Interviewer: A proline, set in a loop just ahead of a strand, marks this site on a CBS domain containing membrane protein from Bacteroidota.

The target's sequence is: MEKRRYIPAKEIMDTNVVMVDGMATAAEAVRLLKERKVDALIVEKRHEFDAYGIVVMQDLLEAVIIAGRNPAEVNLFEIMSKPLITVSSTLDIKYVAKLMVDVGIKQVPVEEGGKYLGIISIRSLVLNSDRFTT

The starting minibinder, 93 residues long, is: DEIESEEEAIRVFLLIKEFYRKRSNKGNLYLQIKIDENGRFILIVPDPDDDDDDDGDDDEEIKEAFYQFRELAEFFEENGLHFEVKTEDDLSQ

This is the structural model for those sequences.
């Protein structure tokens, strides 16, 4: 009855991780989102001491459509979500899901050993929701 | 157990997100945040000590990373938050 299954993040994540160059533009991001059929891009470091970032659909909506900026003239490092926040591949997915909903984060990369293994999204959580019944 | 409840972890996370949102206009952001398998916060910084470049004292990027760390540490102290600091090399081990 009260079985609380531990489900690690790696079992729910979408492994279709798409990286984009740190100097990429919003125009390139839109093309990649379409071509690769993903809703987020991990933005690579622009140089050795830079940090990774993430661009989600809302960043592009705000910069291109709402603000009306030319997507060919907008770099992702200007509009991406900061700081990049990741979770361990073995973190309990119920904790990840609660964090995402309550904080309003829709895309969370799963990182282990310096590698981005996958992304947890509202979609991946919902489509696997039968695993979360307590 | 650094985190007593799920709600406390979420509150801390929101505070960190707001801290960085207000400061993103100060140029490059060199810090990343990971939540480990125990729900603990890990700040990920560039590794100046493992750098064979040997010019770390004059490296503008390393100096900026230290300034960002000092700002975050002061923020954590003001809010009673605990965290670990690691480099990317530490994560690979």
């Amino acid at each position: 009855m009260e079985k609380r299954r531990y489900i690690p993040a790696k079992e729910i994540m979408d492994t279709n991780v798409v990286m984009v160059d740190g100097m990429a533009t919003a125009a390139e991001a839109v093309r990649l989102l379409k071509e690769r059929k993903v809703d987020a891009l991990i933005v690579e470091k622009r140089h050795e001491f830079d940090a990774y970032g993430i661009v989600v659909m809302q960043d592009l909506l705000e910069a291109v459509i709402i603000a009306g900026r030319n997507p060919a003239e907008v770099n992702l490092f200007e509009i991406m979500s900061k700081p990049l926040i990741t979770v361990s591949s073995t973190l309990d997915i119920k904790y990840v899901a609660k964090l995402m909903v309550d904080v309003g984060i829709k895309q969370v990369p799963v990182e282990e050993g310096g590698k981005y293994l996958g992304i947890i999204s509202i979609r991946s959580l919902v489509l696997n929701s039968d695993r979360f019944t307590t | 157990d650094e985190i007593e409840s799920e709600e406390e972890a979420i509150r801390v996370f929101l505070l960190i997100k707001e801290f960085y949102r207000k400061r993103s206009n100060k140029g490059n952001l060199y810090l990343q945040i990971k939540i480990d398998e125990n729900g603990r916060f890990i700040l990920i910084v560039p590794d100046p000590d493992d750098d064979d470049d040997d010019d770390g004292d004059d490296d503008e990027e390393i100096k900026e990373a230290f300034y960002q760390f000092r700002e975050l540490a002061e923020f954590f102290e003001e809010n009673g938050l605990h965290f670990e600091v690691k480099t990317e090399d530490d994560l690979s081990q």

How do they meet?

Designer: That proline is the target's Pro83. Beside it, the binder's first strand pairs with the backbone of target Leu84, Thr86 and Ser88, while its first helix lies against target Tyr95, Leu99 and Val103. Every structure and outcome here is computed, not measured. Each step is compared with the reference, the best design so far.

Interviewer: What do Glu6Phe, Gly27Ala and Ile33Val do?

Designer: Together they are predicted to stabilize the complex, and this becomes the reference. Glu6 touches target Tyr95, whereas Phe6 also reaches Lys98 and Leu99, plausibly burying more nonpolar surface. Gly27 only grazes target Lys82, but Ala27 makes backbone hydrogen bonds with Arg46 and Lys82 and meets Phe77. Val33 keeps the strand pairing and adds target Ile85. The credit cannot be divided among them.

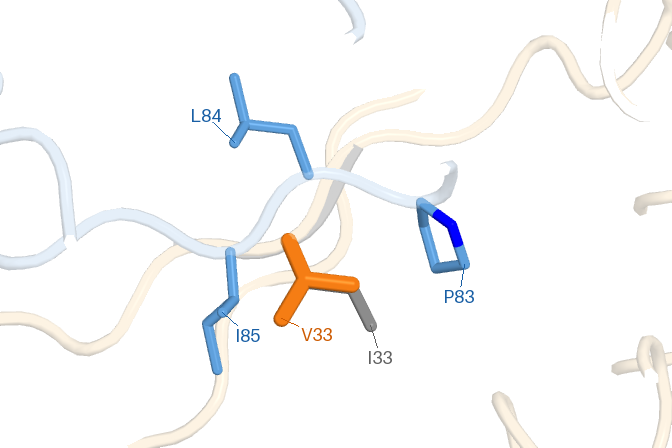
Ile33Val beside target Pro83, Leu84 and Ile85, with the old side chain gray, the new one orange and target residues blue. Only one of the repeated predictions is pictured each time, with dashes for its possible hydrogen bonds; some don't hold up in repeat predictions, and the text doesn't count them.

Interviewer: What about Glu37His in a loop and Glu61Asp in the second helix?

Designer: Predicted binding is essentially unchanged, so the reference stays. His37 still rests on target Thr90, and the shorter acid at 61 keeps the hydrogen bond to target His47.

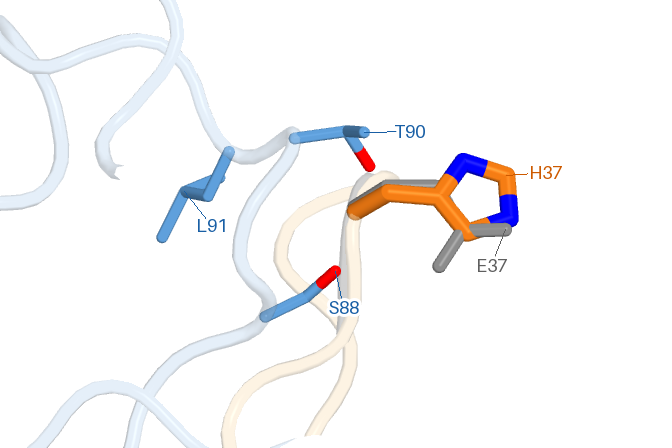
Glu37His near target Ser88, Thr90 and Leu91.

Interviewer: And Ile3Glu with Gln32Asp?

Designer: That variant is predicted to bind worse, with no reliable placement on the target. In the reference, Ile3 lies against target Tyr95, and Gln32 hydrogen bonds to the backbone of target Tyr52. Glutamate puts charge into a packing contact and aspartate shortens the reach, so either could be responsible.

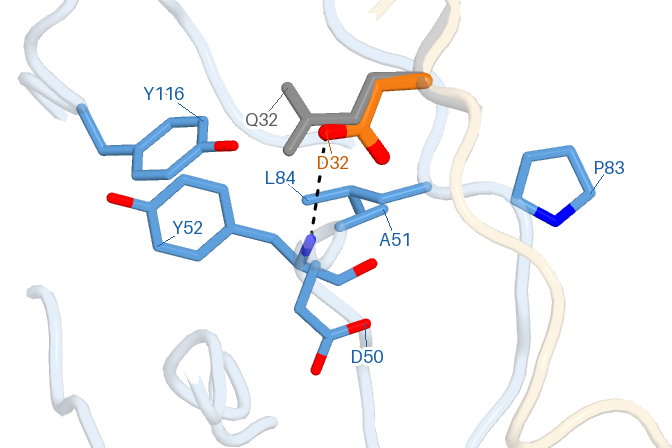
Gln32Asp among target Ala51, Tyr52 and Tyr116.

Interviewer: How do Ile10Tyr, Asp36Val and Glu37Tyr fare?

Designer: They are predicted to destabilize the complex severely. Ile10 normally fits against Lys98, Leu99 and Asp102 on the target's helix, Asp36 skims target Ser88 and Leu91, and Glu37 meets Thr90. Tyrosine may be too bulky between the helices, but the new contacts are uncertain.

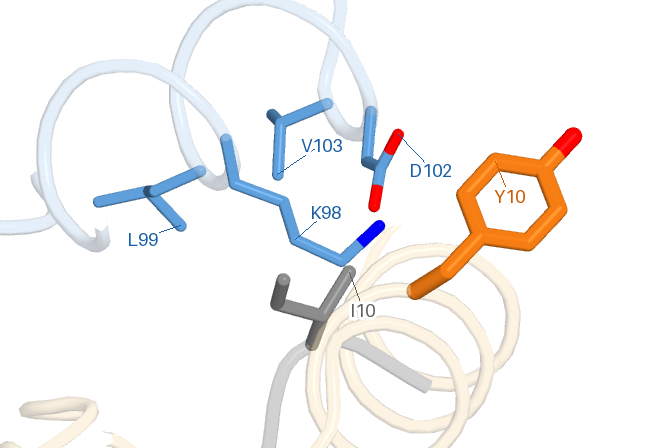
Ile10Tyr laid onto the reference pose, near target Lys98, Leu99, Asp102 and Val103.

Interviewer: What happens with Ile35Leu and Pro46Met?

Designer: The design is predicted to bind far worse, and no dependable pose emerges. Ile35 pairs with the target's strand and packs against its Ile85 and Leu91, while Pro46 meets target Phe49. Leucine gives up the beta branching that suits strands, and methionine gives up proline's rigidity. Either loss might matter.

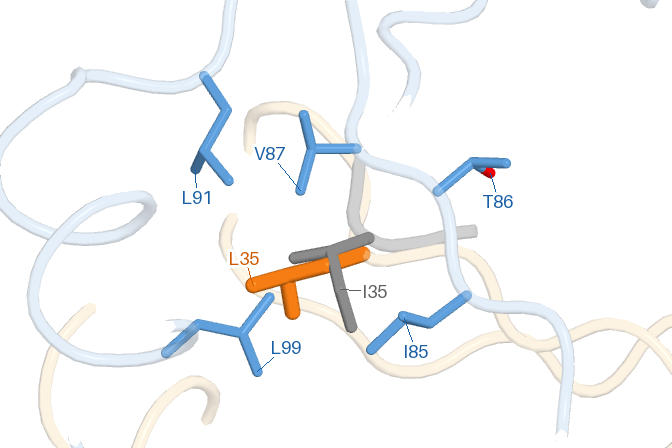
Ile35Leu near target Ile85, Thr86, Leu91 and Leu99.

Interviewer: And Gln32Ser with Ile35Asn, both on the first strand?

Designer: Strong destabilization is predicted, leaving the binding geometry unresolved. Serine may fall short of target Tyr52, and asparagine brings a polar amide to where isoleucine meets the target's nonpolar Ile85 and Leu91.

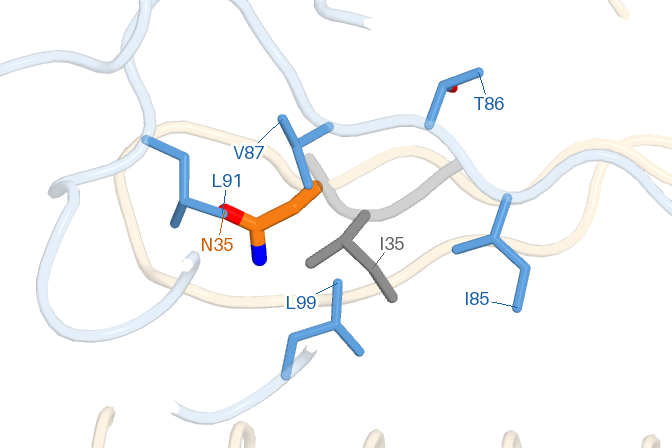
Ile35Asn beside target Ile85, Val87 and Leu91.

Interviewer: What does a step with Phe6Trp and Glu37Asn give?

Designer: A variant predicted to bind worse, without a trustworthy pose. Tryptophan might overfill the place phenylalanine occupies among target Tyr95, Lys98 and Leu99, though the change beside target Thr90 could also contribute.

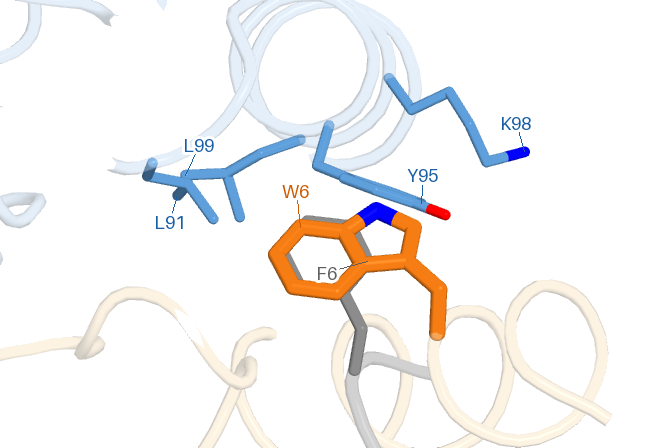
Phe6Trp against target Tyr95, Lys98 and Leu99.

Interviewer: What about the loop substitutions Ala27Ile, Leu29Phe and Pro46Arg?

Designer: They are predicted to destabilize the complex greatly. In the reference, Ala27 and Leu29 sit close enough for backbone hydrogen bonds with target Lys82, so larger side chains may not fit. The proline against target Phe49 also goes. Without a reliable pose, these remain guesses.

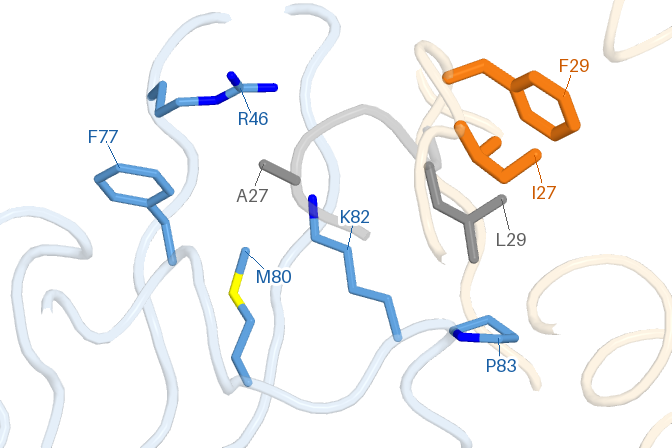
Ala27Ile and Leu29Phe laid onto the reference pose, near target Arg46, Phe77, Lys82 and Pro83.

Interviewer: And Asn28Tyr, Val33Trp and Gly39Phe?

Designer: This combination is predicted to bind worse, and its placement is uncertain. Asn28 and Gly39 only brush target Arg46 and Leu91, respectively. Val33 is in the paired strand against target Pro83 and Ile85, where a large ring seems harder to accommodate.

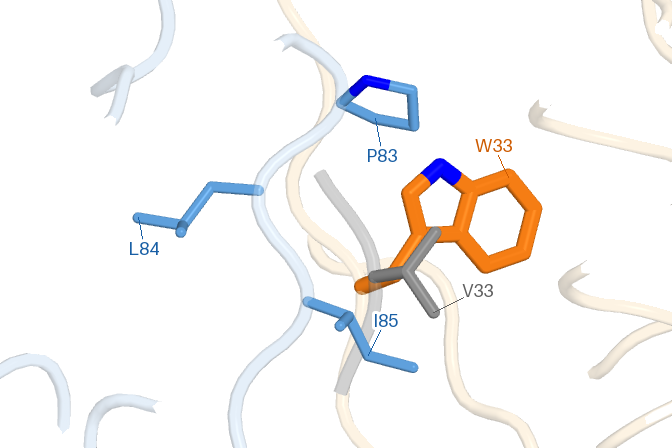
Val33Trp beside target Pro83, Leu84 and Ile85.

Interviewer: What if Val33Trp comes with Tyr30Ala instead?

Designer: That too is predicted to bind worse. Ala30 still touches target Asp50, and Trp33 still meets Pro83 and Ile85, but its backbone hydrogen bond with target Leu84 disappears. Binder Leu29 also loses target Lys82 and Pro83. Both tryptophan variants fit the idea that bulk here disturbs the pairing, though neither isolates it.

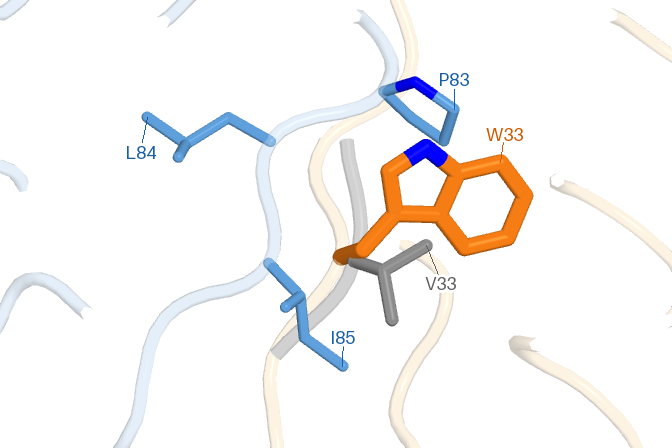
Val33Trp with target Pro83, Leu84 and Ile85.

Interviewer: How about Val33Lys, Glu37Leu and Leu91Tyr?

Designer: The prediction is a heavily destabilized complex with no clear arrangement. Lysine brings charge to valine's place against target Pro83 and Ile85, a plausible penalty. Leucine replaces the acid by target Thr90, and tyrosine enlarges a third-helix residue that only skims target Glu111, Gly113 and Gly114.

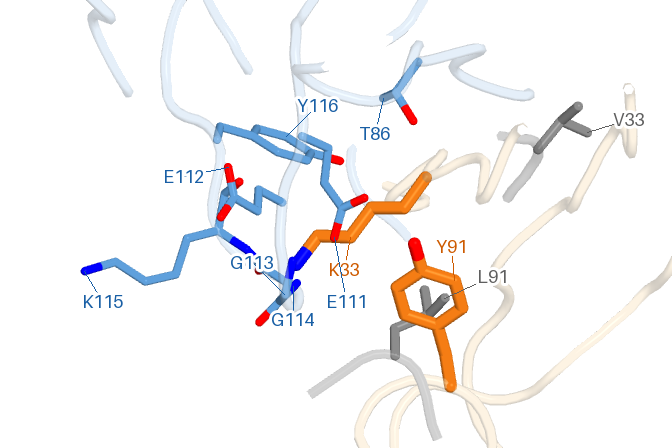
Val33Lys and Leu91Tyr laid onto the reference pose, near target Thr86, Glu111, Gly113 and Gly114.

Interviewer: What comes of Phe13Ile, Lys34Leu and Asp54Tyr?

Designer: This design is predicted to bind far better and becomes the reference. Lys34 touches target Ser88 and forms a salt bridge with Glu111, whereas Leu34 lies against Thr86 and Val87. Nonpolar packing across the paired strands may be worth more than that charge pair. Ile13 keeps phenylalanine's contacts with target Ile85 and Val103, and Tyr54 grazes target Phe49, where aspartate has no steady partner.

Elsewhere, binder Gln32 gains a hydrogen bond to target Tyr116 and binder Leu31 reaches Pro83, while the loop at 27 and 29 loses some backbone bonding. Any of the three substitutions could drive the gain.

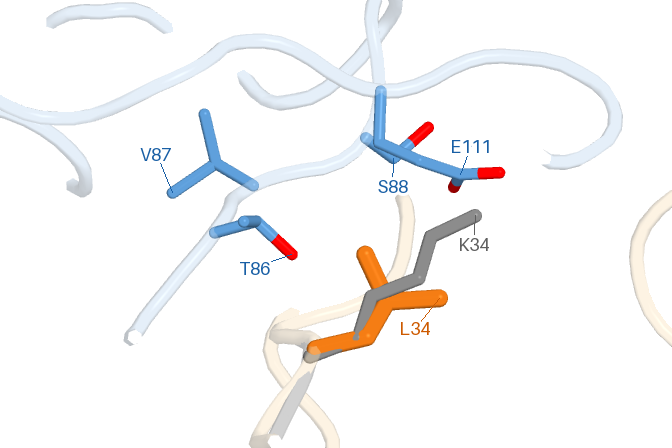
Lys34Leu near target Thr86, Val87, Ser88 and Glu111.

Interviewer: And Glu37Arg, Glu88Thr and Leu91Phe?

Designer: They are predicted to destabilize the complex sharply. Arg37 retains target Thr90, and Phe91 remains a glancing contact, at target Gly113. The clearest loss is Glu88's salt bridge with target Lys45, which neutral threonine cannot make, though that need not be the whole cause.

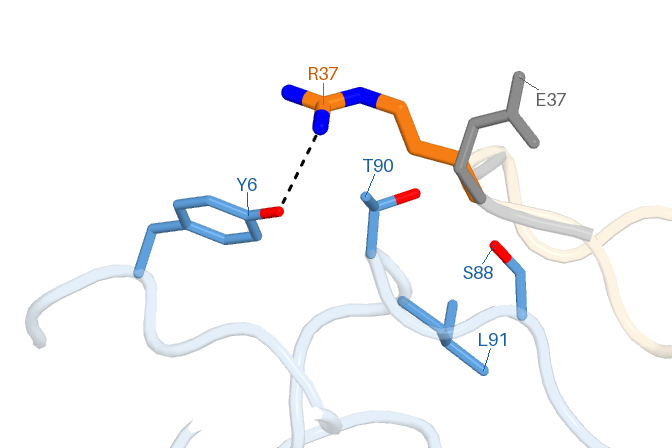
Glu37Arg near target Tyr6, Ser88, Thr90 and Leu91.

Interviewer: What about Tyr20Val in the first helix and Leu31Phe in the following loop?

Designer: The pair is predicted to stabilize the complex and is carried forward. Tyr20 packs against target Lys82 and Pro83, which Val20 only brushes, while Phe31 takes over leucine's contact with Pro83. Aromatic rings pack well on proline, and position 31 may present one better. Hydrogen bonds also appear from binder Ala27 and Asn28 to target Arg46, and from binder Lys17 to the backbone of target Val103.

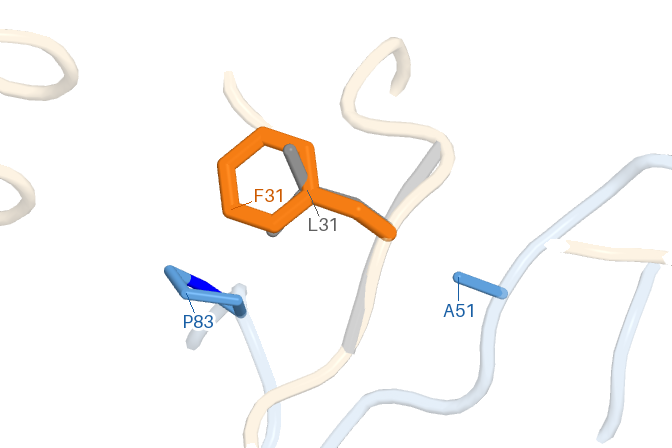
Leu31Phe beside target Ala51 and Pro83.

Interviewer: How does Ile16Phe with Leu91Phe turn out?

Designer: It is predicted to bind much worse. Phe16 keeps isoleucine's contact with target Pro83, and Phe91 packs more closely than leucine on target Glu111 and Gly114. Binder Gln32, however, loses its hydrogen bond to target Tyr52. Added bulk may shift the binder, but the contacts hardly explain so large a drop.

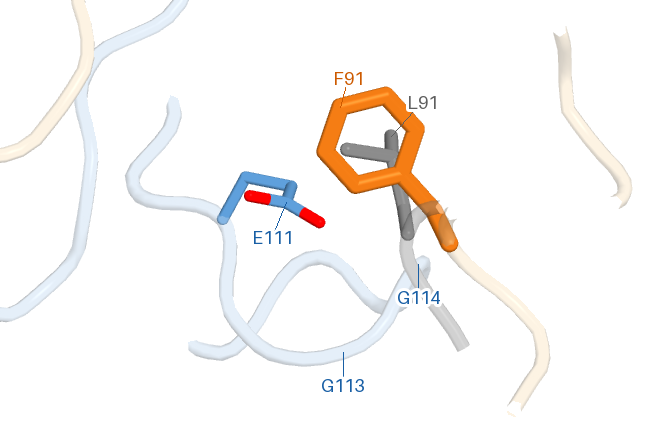
Leu91Phe near target Glu111, Gly113 and Gly114.

Interviewer: And Glu2Val with Asp50Lys?

Designer: Predicted stability is about the same, and the reference holds. Val2 packs against target Tyr95, which glutamate only grazes, and Lys50 finds target Glu48 and Phe49, where aspartate has no lasting contact. These additions apparently contribute little.

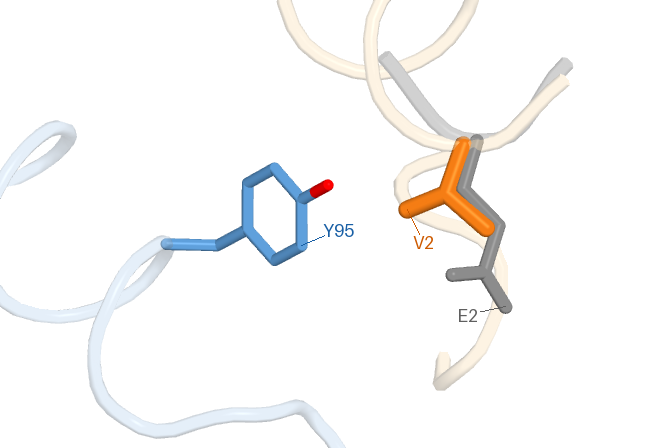
Glu2Val beside target Tyr95.

Interviewer: What if Glu2Val comes with Glu61Ile and Ile62Lys?

Designer: Predicted binding again stays level, so none is kept. Val2 meets target Tyr95, and positions 61 and 62 keep target His47 and Phe49 despite exchanging charged and nonpolar character. That suggests tolerant contacts.

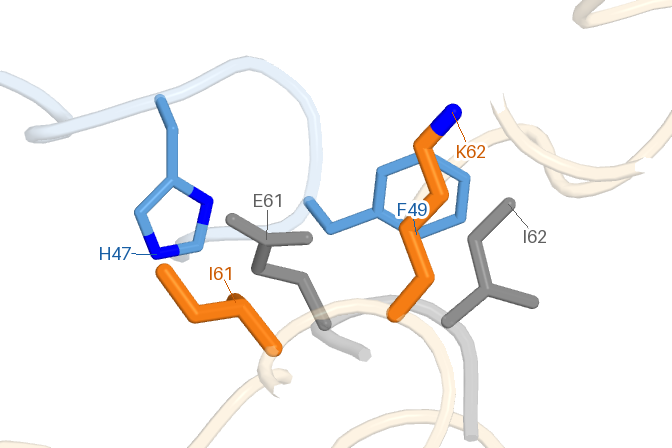
Glu61Ile and Ile62Lys near target His47 and Phe49.

Interviewer: What do Ile10Val, Gly39Asn and Pro48His do?

Designer: They are predicted neither to stabilize nor to destabilize the complex appreciably. Position 10 trades target Leu99 for Asp102, position 39 goes from grazing target Leu91 to packing on Tyr95, and position 48 loses a faint contact with target Phe49. Gains and losses may cancel.

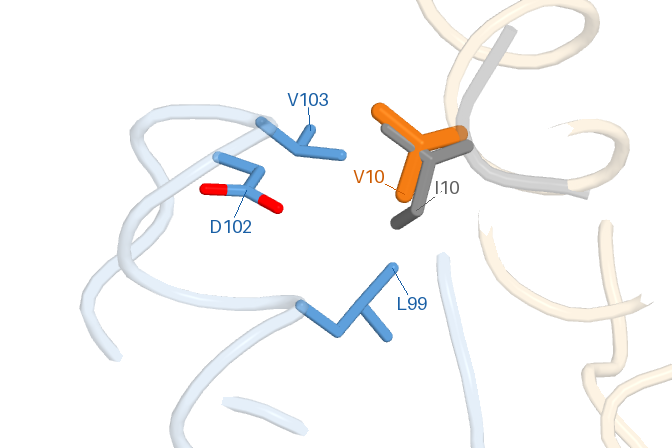
Ile10Val near target Leu99, Asp102 and Val103.

Interviewer: And Glu77Lys with Ser92Lys?

Designer: No real change in binding is predicted, and the reference stays. Position 77, in the second helix, has no steady target contact either way. Position 92, in the third, only skims target Gly113 and Gly114 before and after.

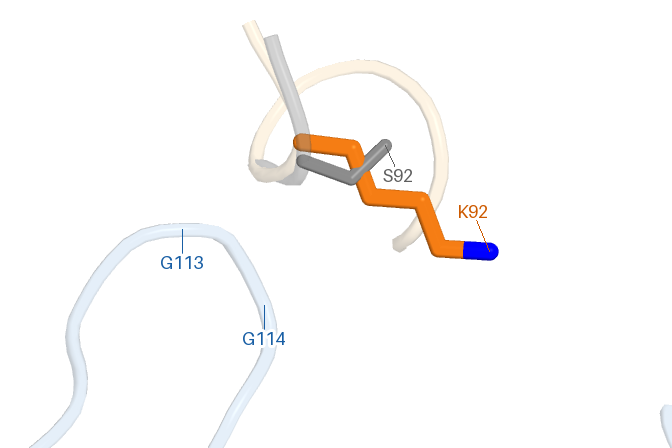
Ser92Lys beside target Gly113 and Gly114.

Interviewer: Which design comes out best overall?

Designer: The one carrying Glu6Phe, Phe13Ile, Tyr20Val, Gly27Ala, Leu31Phe, Ile33Val, Lys34Leu and Asp54Tyr. It is predicted to bind far better than the start, with a confidently modelled interface.

Its sequence is: DEIESFEEAIRVILLIKEFVRKRSNKANLYFQVLIDENGRFILIVPDPDDDDDYDGDDDEEIKEAFYQFRELAEFFEENGLHFEVKTEDDLSQ

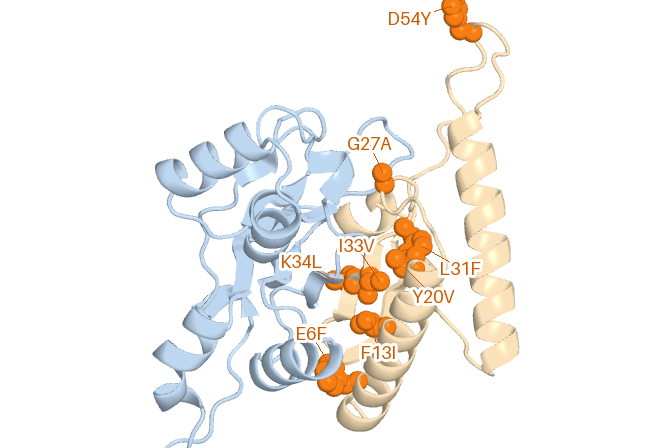
The whole final complex, with the target pale blue, the binder pale orange and side chains that differ from the start as orange spheres.

Interviewer: So what does this target want from a binder?

Designer: The predictions favor a strand paired with target Leu84, Thr86 and Ser88 and carrying modest nonpolar side chains: valine at 33, leucine at 34 and isoleucine at 35. Beside them, Gln32 reaches target Tyr52 and Tyr116 with hydrogen bonds. They also favor covering target Pro83 with binder Phe31 and Ile16, and laying binder Ile3, Phe6, Ile10 and Ile13 along target Tyr95, Leu99 and Val103. Around that core, binder residues 27 to 29, starting with a small alanine, hydrogen bond to target Arg46 and Lys82. Binder Pro46 meets target Phe49, and binder Glu88 pairs with target Lys45.

Because the substitutions come in groups, the warnings for single positions are inferences. The predictions disfavor designs with bulk or charge at binder position 33, a shorter residue at 32, replacements for Ile35, Pro46 or Glu88, tryptophan at 6, or aromatic rings at 10, 16 or 91. They favor a close fit around the paired strand over extra contacts at the edges.